# Editing a nanobody against a RelE/StbE family toxin

The target is a type II toxin-antitoxin mRNA interferase toxin of the RelE/StbE family, from Gammaproteobacteria: MRVRWLALALRDLEGITDYIAQDSPGAALRMADRIELCVQGLERHPEQGRAGRVSSTRELVVTSTPYLVVYRLNTQSVDILRVLHGAQQWPPGGS

The starting binder is a 113-residue nanobody: DVQLVESGGGLVQPGGSLRLSCAASESIFNTFRMAWYRQGPGEQRELVAVIFFGDRTFYADSVKGRFTISRDNAKNMVYLLMSNLRPEDTAVYYCNRSRSAPWGQGTQVTVSS

Computed backbone of the complex, before any changes:
């Protein structure tokens, strides 16, 4: 299956790396590498994540980090929807 | 997969300038980041410069103020403009979109009088 990064996920990852880079640009790049490598694993194992909190999505914990990836399985692609810090509220919006 | 080919290296005197190019085989517009790395003789590969999706840039301390990374999405090109070159900038330079992606052959930069 092909992995497709949607625009919101790219903006999420940019925000994560910008935040970390305020302290260490090297650490920001290593975190981005770890997240991307974890997501690449979905090409071979698209169902490795757990059922997501939002219907029709799945969630993959990025090992050894506080981040998780929200994604959706299509017939021929894995769409990366969001990259969230585990402390962030998901889905958005207050109840 | 996107194929990346580095070029523009060469022999240059200290204080000189070079522009490295990285040609991509397909669109890089929605690529999260593009980066230049370098590996000197007997050294590990080190990060030089990064350009992100939103065009934010980061530089290694050793090259800040001397090197500029840029990209041209219409031409599928990433550039590294190197100025005020020093002998310690001598290395093979690589572009890459992620640490886990295959590395190309790189382009040799030699700064010597």
């Amino acid at each position: 299956m092909r992995v497709r990064w949607l625009a919101l996920a790219l903006r999420d990852l940019e925000g994560i790396t910008d935040y970390i880079a305020q302290d260490s640009p090297g650490a920001a790049l290593r975190m981005a590498d770890r997240i991307e490598l974890c997501v690449q694993g979905l090409e071979r194992h698209p169902e490795q994540g757990r059922a997501g909190r939002v219907s029709s999505t799945r969630e993959l914990v990025v090992t050894s980090t506080p981040y998780l990836v929200v994604y959706r399985l299509n017939t021929q692609s894995v769409d990366i929807l969001r990259v969230l810090h585990g402390a962030q509220q998901w889905p958005p919006g207050g109840s | 997969d996107v194929q990346l080919v580095e070029s523009g290296g060469g022999l240059v005197q200290p204080g000189g300038s070079l522009r490295l190019s990285c040609a991509a085989s397909e669109s890089i517009f929605n690529t999260f980041r593009m980066a230049w790395y370098r590996q000197g003789p007997g050294e590990q590969r080190e990060l030089v410069a990064v350009i992100f999706f939103g065009d934010r840039t980061f530089y290694a301390d050793s090259v800040k103020g001397r090197f500029t990374i840029s990209r041209d999405n219409a031409k599928n090109m990433v550039y590294l403009l190197m100025s005020n070159l020093r002998p310690e900038d001598t290395a093979v330079y690589y572009c890459n979109r992620s640490r886990s992606a295959p590395w190309g052959q790189g382009t040799q930069v030699t700064v010597s009088s």

The site is a helical face of the toxin, where nonpolar Leu10, Leu13, Pro25 and Leu29 lie among acidic Glu14, Asp18, Asp33 and Glu36. All structures and binding outcomes here are computed, not measured.

Each step edits the template, meaning the best binder so far. Numbering runs sequentially along each chain, without an antibody scheme.

## 1. Positions 32, 52 and 53

In CDR1, Phe32 nestles against target Leu10, Leu13, Glu14, Thr17, Ala32 and Glu36. In CDR2, Phe52 touches target Thr17 and Leu29, and Phe53 touches target Leu10. True or false: Phe32 to Trp, Phe52 to Ile and Phe53 to His weaken predicted binding.

True. No reliable bound arrangement emerges, perhaps because three contacting rings change at once.

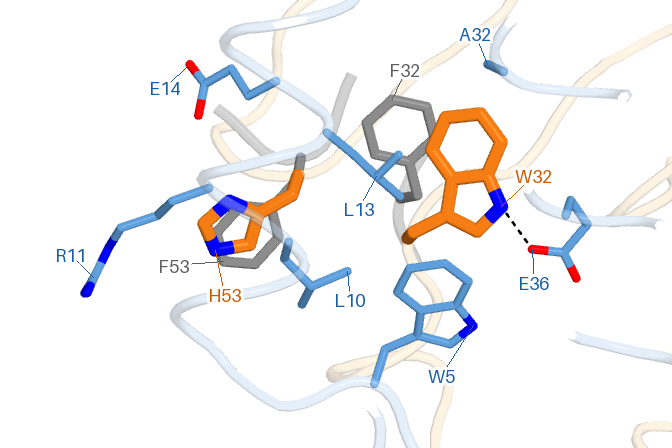
Phe32 to Trp and Phe53 to His near target Leu10 and Leu13, with old side chains gray, new ones orange and target residues blue. Only one of the repeated predictions is pictured each time, with dashes for its possible hydrogen bonds; the discussion ignores those that don't recur across predictions.

## 2. Positions 31 and 53

CDR1's Thr31 has no steady contact, while Phe53 rests on target Leu10. Do Thr31 to Ser and Phe53 to Tyr make a weaker or stronger predicted partner?

Apparently neither, so the template stays. Ser31 remains unengaged and Tyr53 keeps the same contact, suggesting room for its hydroxyl.

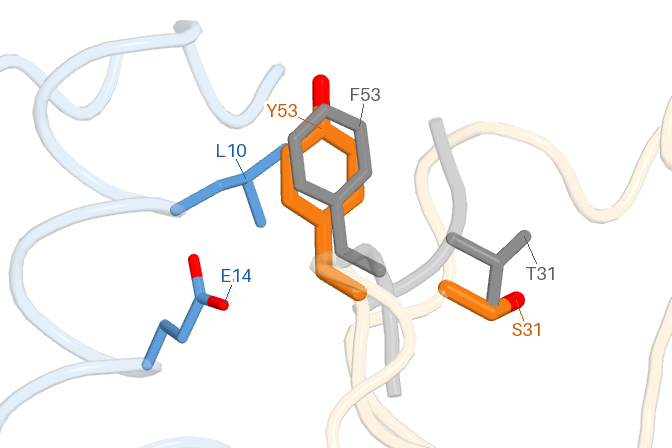
Phe53 to Tyr and Thr31 to Ser, with target Leu10 and Glu14.

## 3. Positions 32, 52 and 56

Phe32 and Phe52 share target Thr17, and CDR2's Arg56 forms a salt bridge with target Asp18. Up, down or flat: where do Phe32 to Trp, Phe52 to Tyr and Arg56 to Lys send modelled binding?

Down. The binder's placement becomes uncertain. Charge is preserved, so side-chain shape may be the problem.

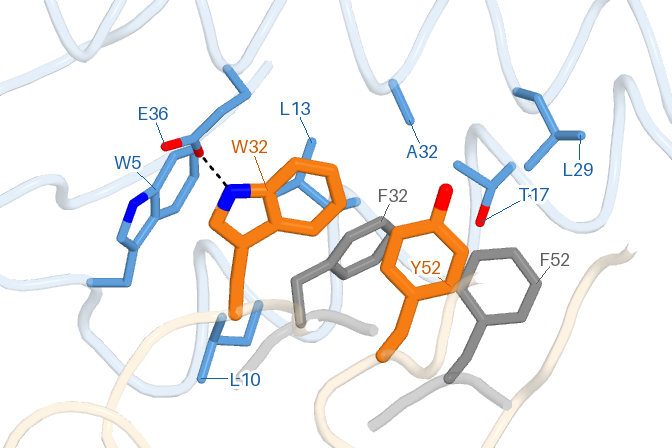
Phe32 to Trp and Phe52 to Tyr, with target Leu13, Thr17 and Leu29.

## 4. Positions 52, 58 and 100

Phe52 touches target Leu29, CDR2's Phe58 covers target Ala21 and Pro25, and CDR3's Ser100 hydrogen-bonds to target Gln40. Do Phe52 to Pro, Phe58 to Tyr and Ser100 to Arg enhance predicted binding?

No, they reduce it, leaving no dependable complex. Proline could distort CDR2, though its effect is not isolated.

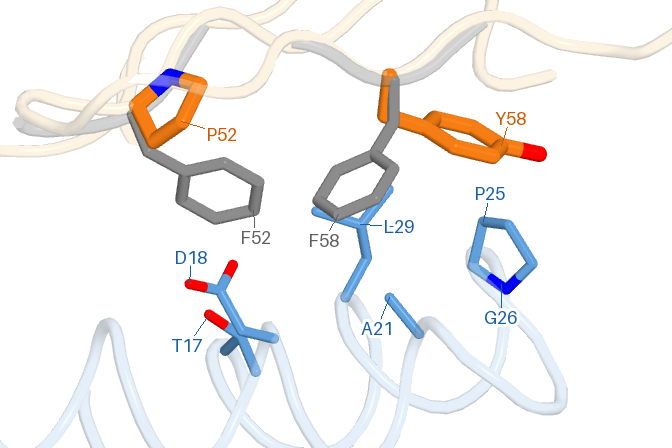
Phe58 to Tyr and Phe52 to Pro, overlaid on the earlier pose near target Ala21, Pro25 and Leu29.

## 5. Positions 54 and 58

CDR2's Gly54 grazes target Glu14, and Phe58 lies against target Ala21 and Pro25. True or false: Gly54 to Lys and Phe58 to Ser weaken computed binding.

True. The binder finds no convincing position. The loop may need glycine's flexibility, or serine may suit the nonpolar patch poorly.

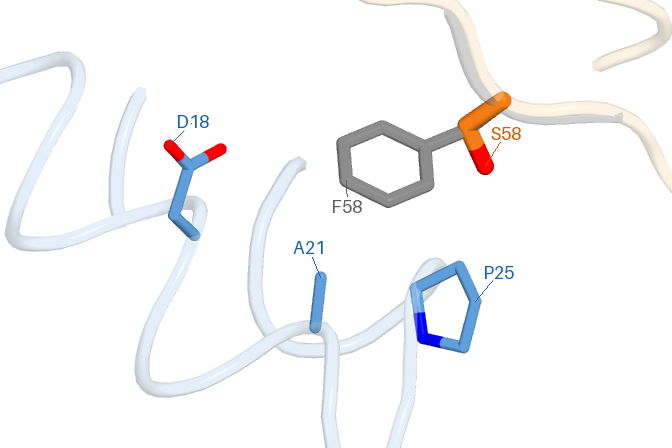
Phe58 to Ser, overlaid on the earlier pose beside target Ala21 and Pro25.

## 6. Positions 30, 32 and 50

CDR1's Asn30 brushes target Leu10, Phe32 sits against target Leu13 and its neighbors, and CDR2's Val50 meets target Leu29. Do Asn30 to Phe, Phe32 to Tyr and Val50 to Ile make a weaker or stronger predicted partner?

Weaker, it appears. Every edit adds bulk, so crowding is plausible, but there is no trustworthy structure to check.

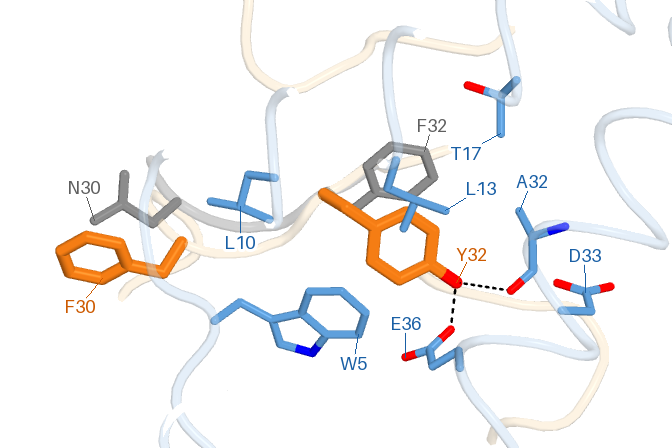
Phe32 to Tyr and Asn30 to Phe, with target Leu10, Leu13 and Glu36.

## 7. Positions 31, 33 and 53

Thr31 is unengaged, CDR1's Arg33 forms salt bridges with target Asp33 and Glu36, and Phe53 touches target Leu10. Up, down or flat: where do Thr31 to Ser, Arg33 to Ala and Phe53 to Val send predicted binding?

Up, and this becomes the template. The binder shifts: Ala33's backbone hydrogen-bonds to target Glu36, while Ser31 and Val53 make only glancing contacts. In CDR3, Arg97 gains a salt bridge and Ser98 a hydrogen bond, both with target Asp33. Phe32 leaves target Leu13 and Ala32 and reaches Gln40. Smaller side chains may permit a better seating that outweighs the lost bridges.

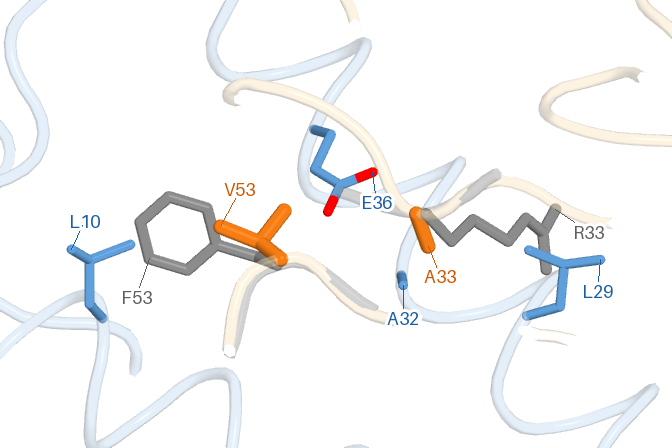
Arg33 to Ala and Phe53 to Val near target Leu10 and Glu36, with the old binder overlaid on the new pose.

## 8. Positions 32 and 53

Phe32 now lies on target Glu36, Leu37 and Gln40, and Val53 skims target Leu10 and Glu36. Do Phe32 to Asp and Val53 to Tyr enhance modelled binding?

No, they reduce it, and no clear docking emerges. Aspartate would put negative charge near target Glu36, a possible cause.

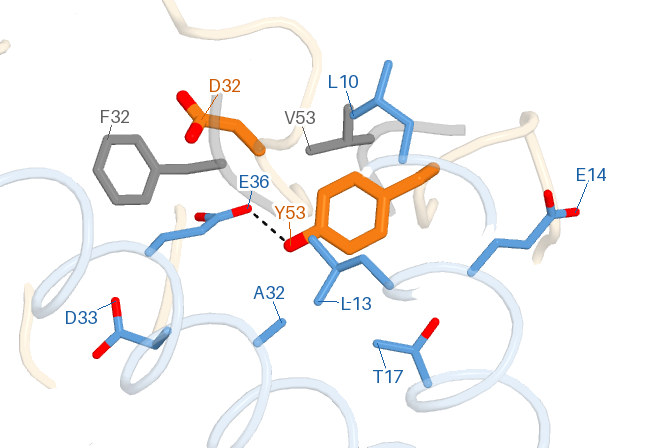
Val53 to Tyr and Phe32 to Asp, with target Leu10, Asp33 and Glu36.

## 9. Positions 32, 58 and 100

Phe32 touches target Glu36, Leu37 and Gln40, Phe58 covers target Ala21 and Pro25, and Ser100 now lacks a steady partner. True or false: Phe32 to Leu, Phe58 to Ala and Ser100 to Arg weaken predicted binding.

False, it strengthens, and all three carry forward. Leu32 fits against target Trp5, Leu13 and Glu36, with a backbone hydrogen bond to the last. Ala58 retains target Pro25. Arg100 bridges to target Asp33 and Glu36 and leans on Leu37, while the polar links from binder Ala33, Arg97 and Ser98 disappear. Better nonpolar fit and charge pairing may both contribute.

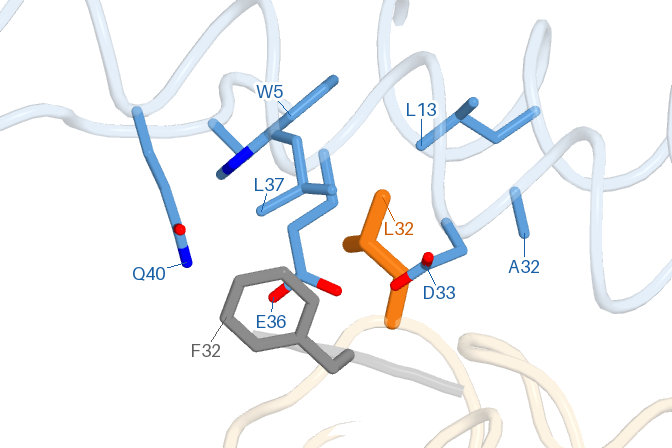
Phe32 to Leu, with target Trp5, Leu13 and Glu36.

## 10. Positions 99 and 101

Neither Arg99 nor Ala101, both in CDR3, steadily contacts the target. Do Arg99 to Asp and Ala101 to Glu make a weaker or stronger predicted partner?

Stronger, it appears, giving a new template. Neither acid engages the target. Ser98 leaves target Leu29 and regains its hydrogen bond to target Asp33, while Arg100 loses its bridge to target Glu36. These contacts do not readily explain the gain.

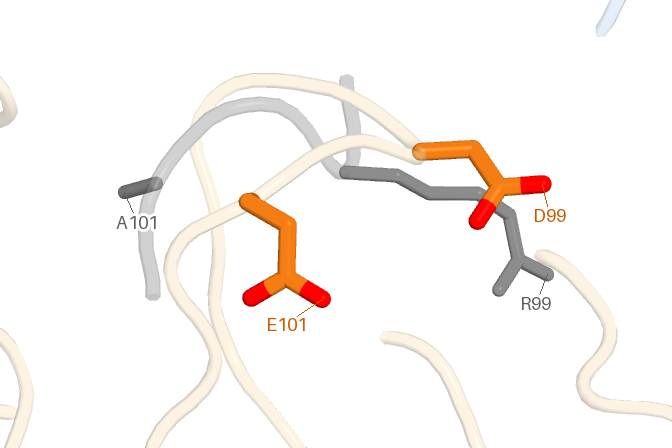
Arg99 to Asp and Ala101 to Glu, with no target residue close enough to draw.

## 11. Positions 30, 57 and 99

Asn30 grazes target Glu36, while CDR2's Thr57 and CDR3's Asp99 have no steady partners. Up, down or flat: where do Asn30 to Ser, Thr57 to Pro and Asp99 to Glu send computed binding?

Flat, so the template stays. Ser30 hydrogen-bonds to target Glu36, and Glu99 brushes target Arg30. The new bond may merely replace one with water.

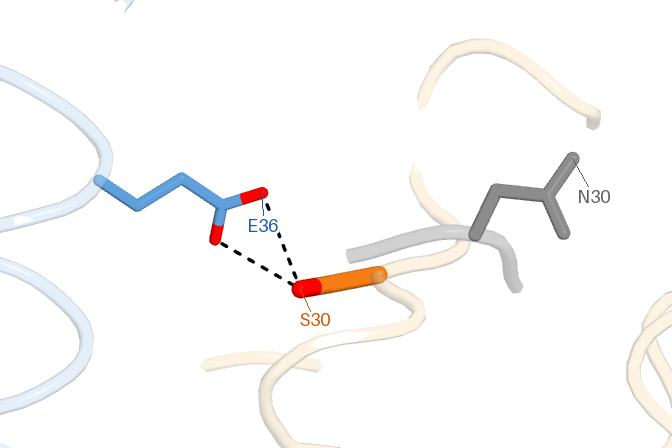
Asn30 to Ser beside target Glu36.

## 12. Positions 30, 57 and 100

Asn30 skims target Glu36, Thr57 is unengaged, and Arg100 holds target Asp33 and Leu37. Do Asn30 to Ser, Thr57 to Ala and Arg100 to Gly enhance predicted binding?

No, they reduce it. Ser30 gains a hydrogen bond to target Glu36 as Leu32 loses its own. Gly100 makes no steady contact, so losing arginine's charge and reach is a likely cost.

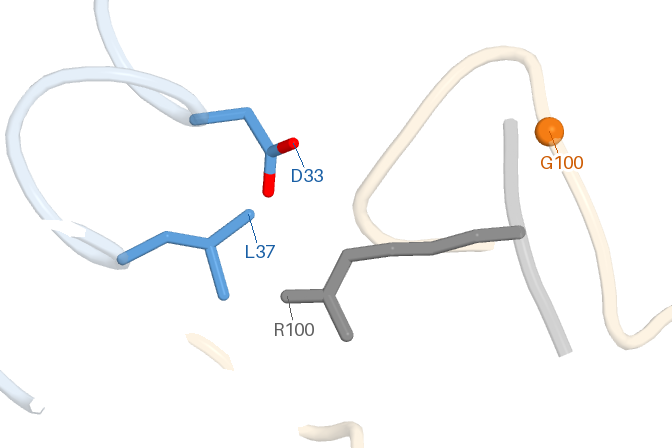
Arg100 to Gly, with target Asp33 and Leu37.

## 13. Positions 30, 57 and 58

Asn30 again starts near target Glu36, Thr57 unengaged and Ala58 against target Pro25. True or false: Asn30 to Ser, Thr57 to Ala and Ala58 to Gly weaken modelled binding.

False; it barely shifts, and the template stays. Gly58 only grazes target Pro25, but Val50 picks up that contact, perhaps compensating. The other two edits also appeared in step 12, which points to the loss of Arg100 as the problem there.

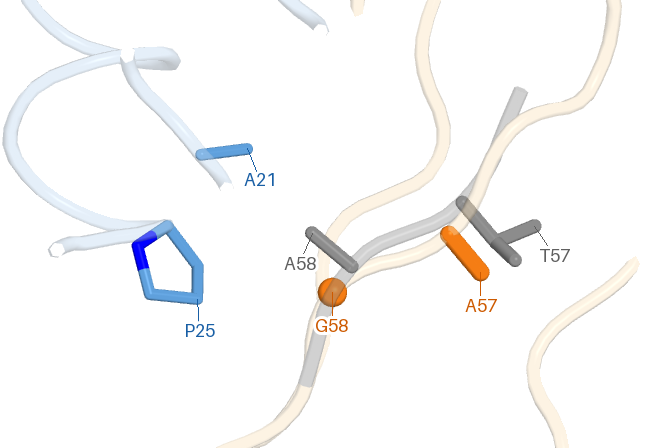
Ala58 to Gly and Thr57 to Ala, with target Ala21 and Pro25.

## 14. Positions 50, 56 and 100

Val50 touches target Leu29, Arg56 bridges to target Glu14 and Asp18, and Arg100 to target Asp33. Do Val50 to Ile, Arg56 to Asp and Arg100 to Asn make a weaker or stronger predicted partner?

Much weaker, it appears. Ile50 reaches target Pro25 as well as Leu29, but Asp56 faces the like charge of target Asp18, and Asn100 scarcely meets target Asp33. Lost bridges and repulsion probably dominate, even though Arg97 regains a bridge.

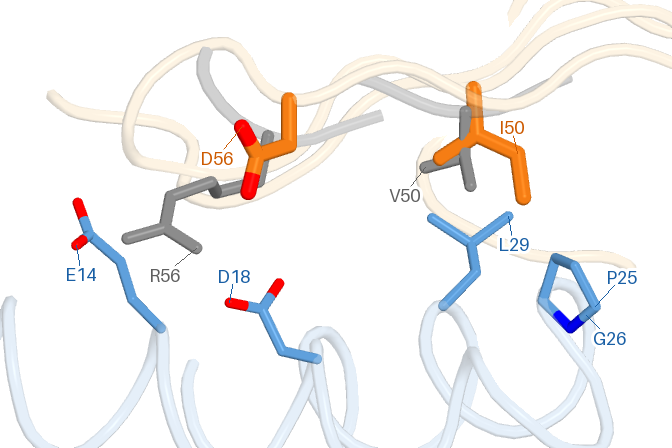
Val50 to Ile and Arg56 to Asp, with target Glu14, Asp18 and Leu29.

## 15. Positions 32 and 98

Leu32 contacts target Trp5, Leu13 and Glu36, and Ser98 hydrogen-bonds to target Asp33. Up, down or flat: where do Leu32 to Val and Ser98 to Tyr send predicted binding?

Sharply down. Val32 gains target Ala32 but loses target Trp5. Tyr98 lies across target Leu29, Arg30 and Asp33 without the hydrogen bond. Valine may be too short, tyrosine too bulky, or both.

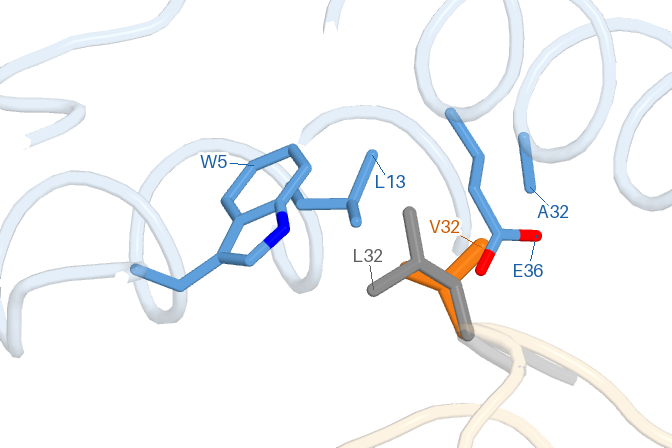
Leu32 to Val, with target Trp5, Leu13 and Ala32.

## 16. Positions 52, 53 and 100

Phe52 sits among target Thr17, Ala28, Leu29 and Ala32, Val53 touches target Leu10, and Arg100 pairs with target Asp33. Do Phe52 to Tyr, Val53 to Leu and Arg100 to Tyr enhance computed binding?

No, they greatly reduce it, and the binder cannot be reliably placed. Losing positive charge while enlarging CDR2 may be responsible.

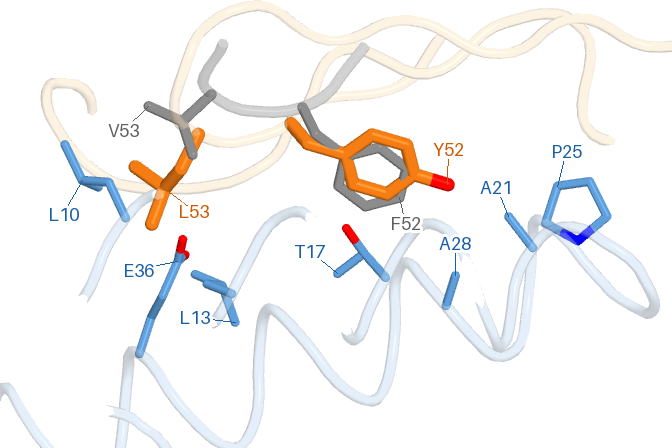
Phe52 to Tyr and Val53 to Leu, with target Leu10, Thr17 and Ala28.

## 17. Positions 52 and 97

Phe52 occupies that same patch, where Arg97 brushes target Leu29. True or false: Phe52 to Tyr and Arg97 to Ser weaken predicted binding.

True. Tyr52 hydrogen-bonds to the backbone of target Pro25 but leaves target Leu29 and Ala32. Ser97 takes over Ser98's bond to target Asp33. The tyrosine hydroxyl may draw the ring from a better nonpolar seat, though neither edit is tested alone.

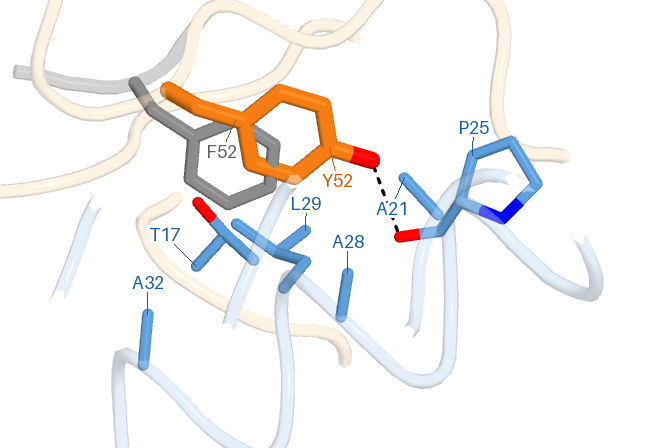
Phe52 to Tyr, with target Pro25, Leu29 and Ala32.

## 18. Positions 53 and 56

Val53 rests on target Leu10, and Arg56 bridges to target Glu14 and Asp18. Do Val53 to Phe and Arg56 to His make a weaker or stronger predicted partner?

Apparently neither, so the template stays. Phe53 keeps target Leu10, while His56 touches both acids and hydrogen-bonds to target Asp18, possibly making up for the bridges.

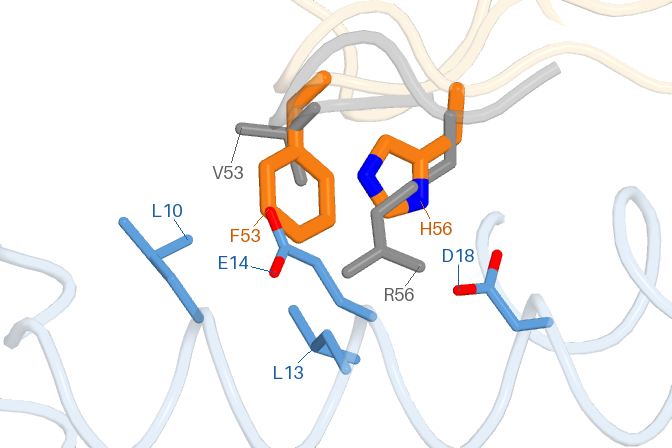
Arg56 to His and Val53 to Phe, with target Leu10, Glu14 and Asp18.

## 19. Positions 59 and 97

CDR2's Tyr59 lightly touches target Pro25, and Arg97 grazes target Leu29. Up, down or flat: where do Tyr59 to Arg and Arg97 to Tyr send modelled binding?

Far down. Both new residues remain marginal contacts. Phe52 loses target Ala32, but that also happened harmlessly in step 13, so the contacts leave this drop unexplained.

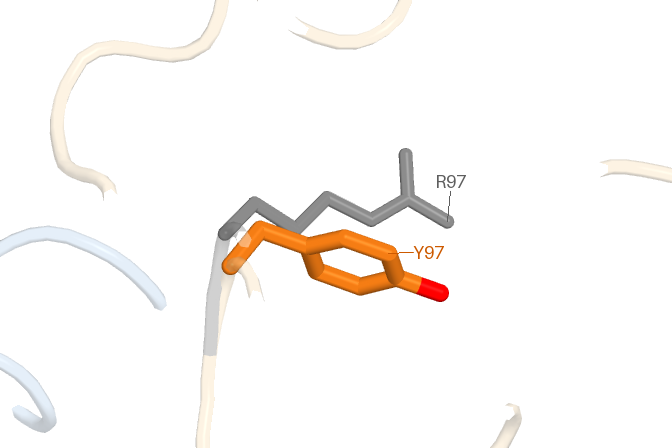
Arg97 to Tyr, with no target residue close enough to draw.

## What this target wants

The best design is the template from step 10: DVQLVESGGGLVQPGGSLRLSCAASESIFNSLAMAWYRQGPGEQRELVAVIFVGDRTAYADSVKGRFTISRDNAKNMVYLLMSNLRPEDTAVYYCNRSDREPWGQGTQVTVSS

It carries Thr31 to Ser, Phe32 to Leu, Arg33 to Ala, Phe53 to Val, Phe58 to Ala, Arg99 to Asp, Ser100 to Arg and Ala101 to Glu. Its predicted binding is far better than the starting design's, with a confidently modelled interface.

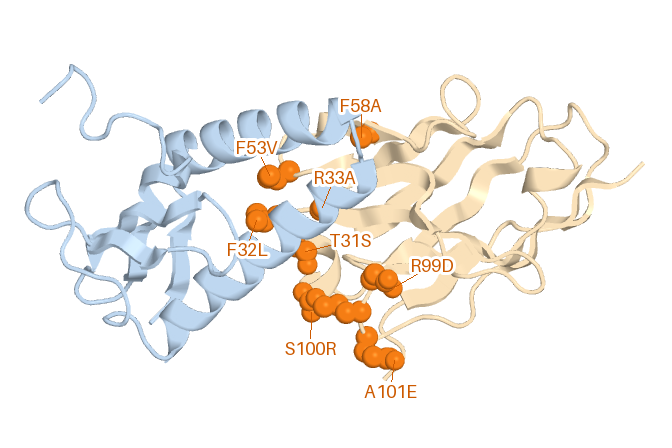
The final complex, with the target pale blue, the binder pale orange and side chains that differ from the start as orange spheres.

The predictions favor two nonpolar anchors on the binder: leucine at 32 against target Trp5 and Leu13, and phenylalanine at 52 against target Thr17, Ala28, Leu29 and Ala32. Binder Val50 adds contact with target Leu29, while Ala58 and framework Leu47 cover target Pro25. Position 53, on target Leu10, seems more forgiving of size.

Around these anchors, they favor partners for the target's acids: arginine, or perhaps histidine, at 56 for Glu14 and Asp18, and arginine at 100 with serine at 98 for Asp33. Alanine at 33 and acids at 99 and 101 accompany predicted gains, though their individual roles are unresolved.

The predictions discourage acids at binder positions 32 and 56, larger rings or valine at 32, tyrosine at 98, and replacing Phe52, Arg97 or Arg100. Each warning rests on combined edits, so it marks a risk without establishing a cause.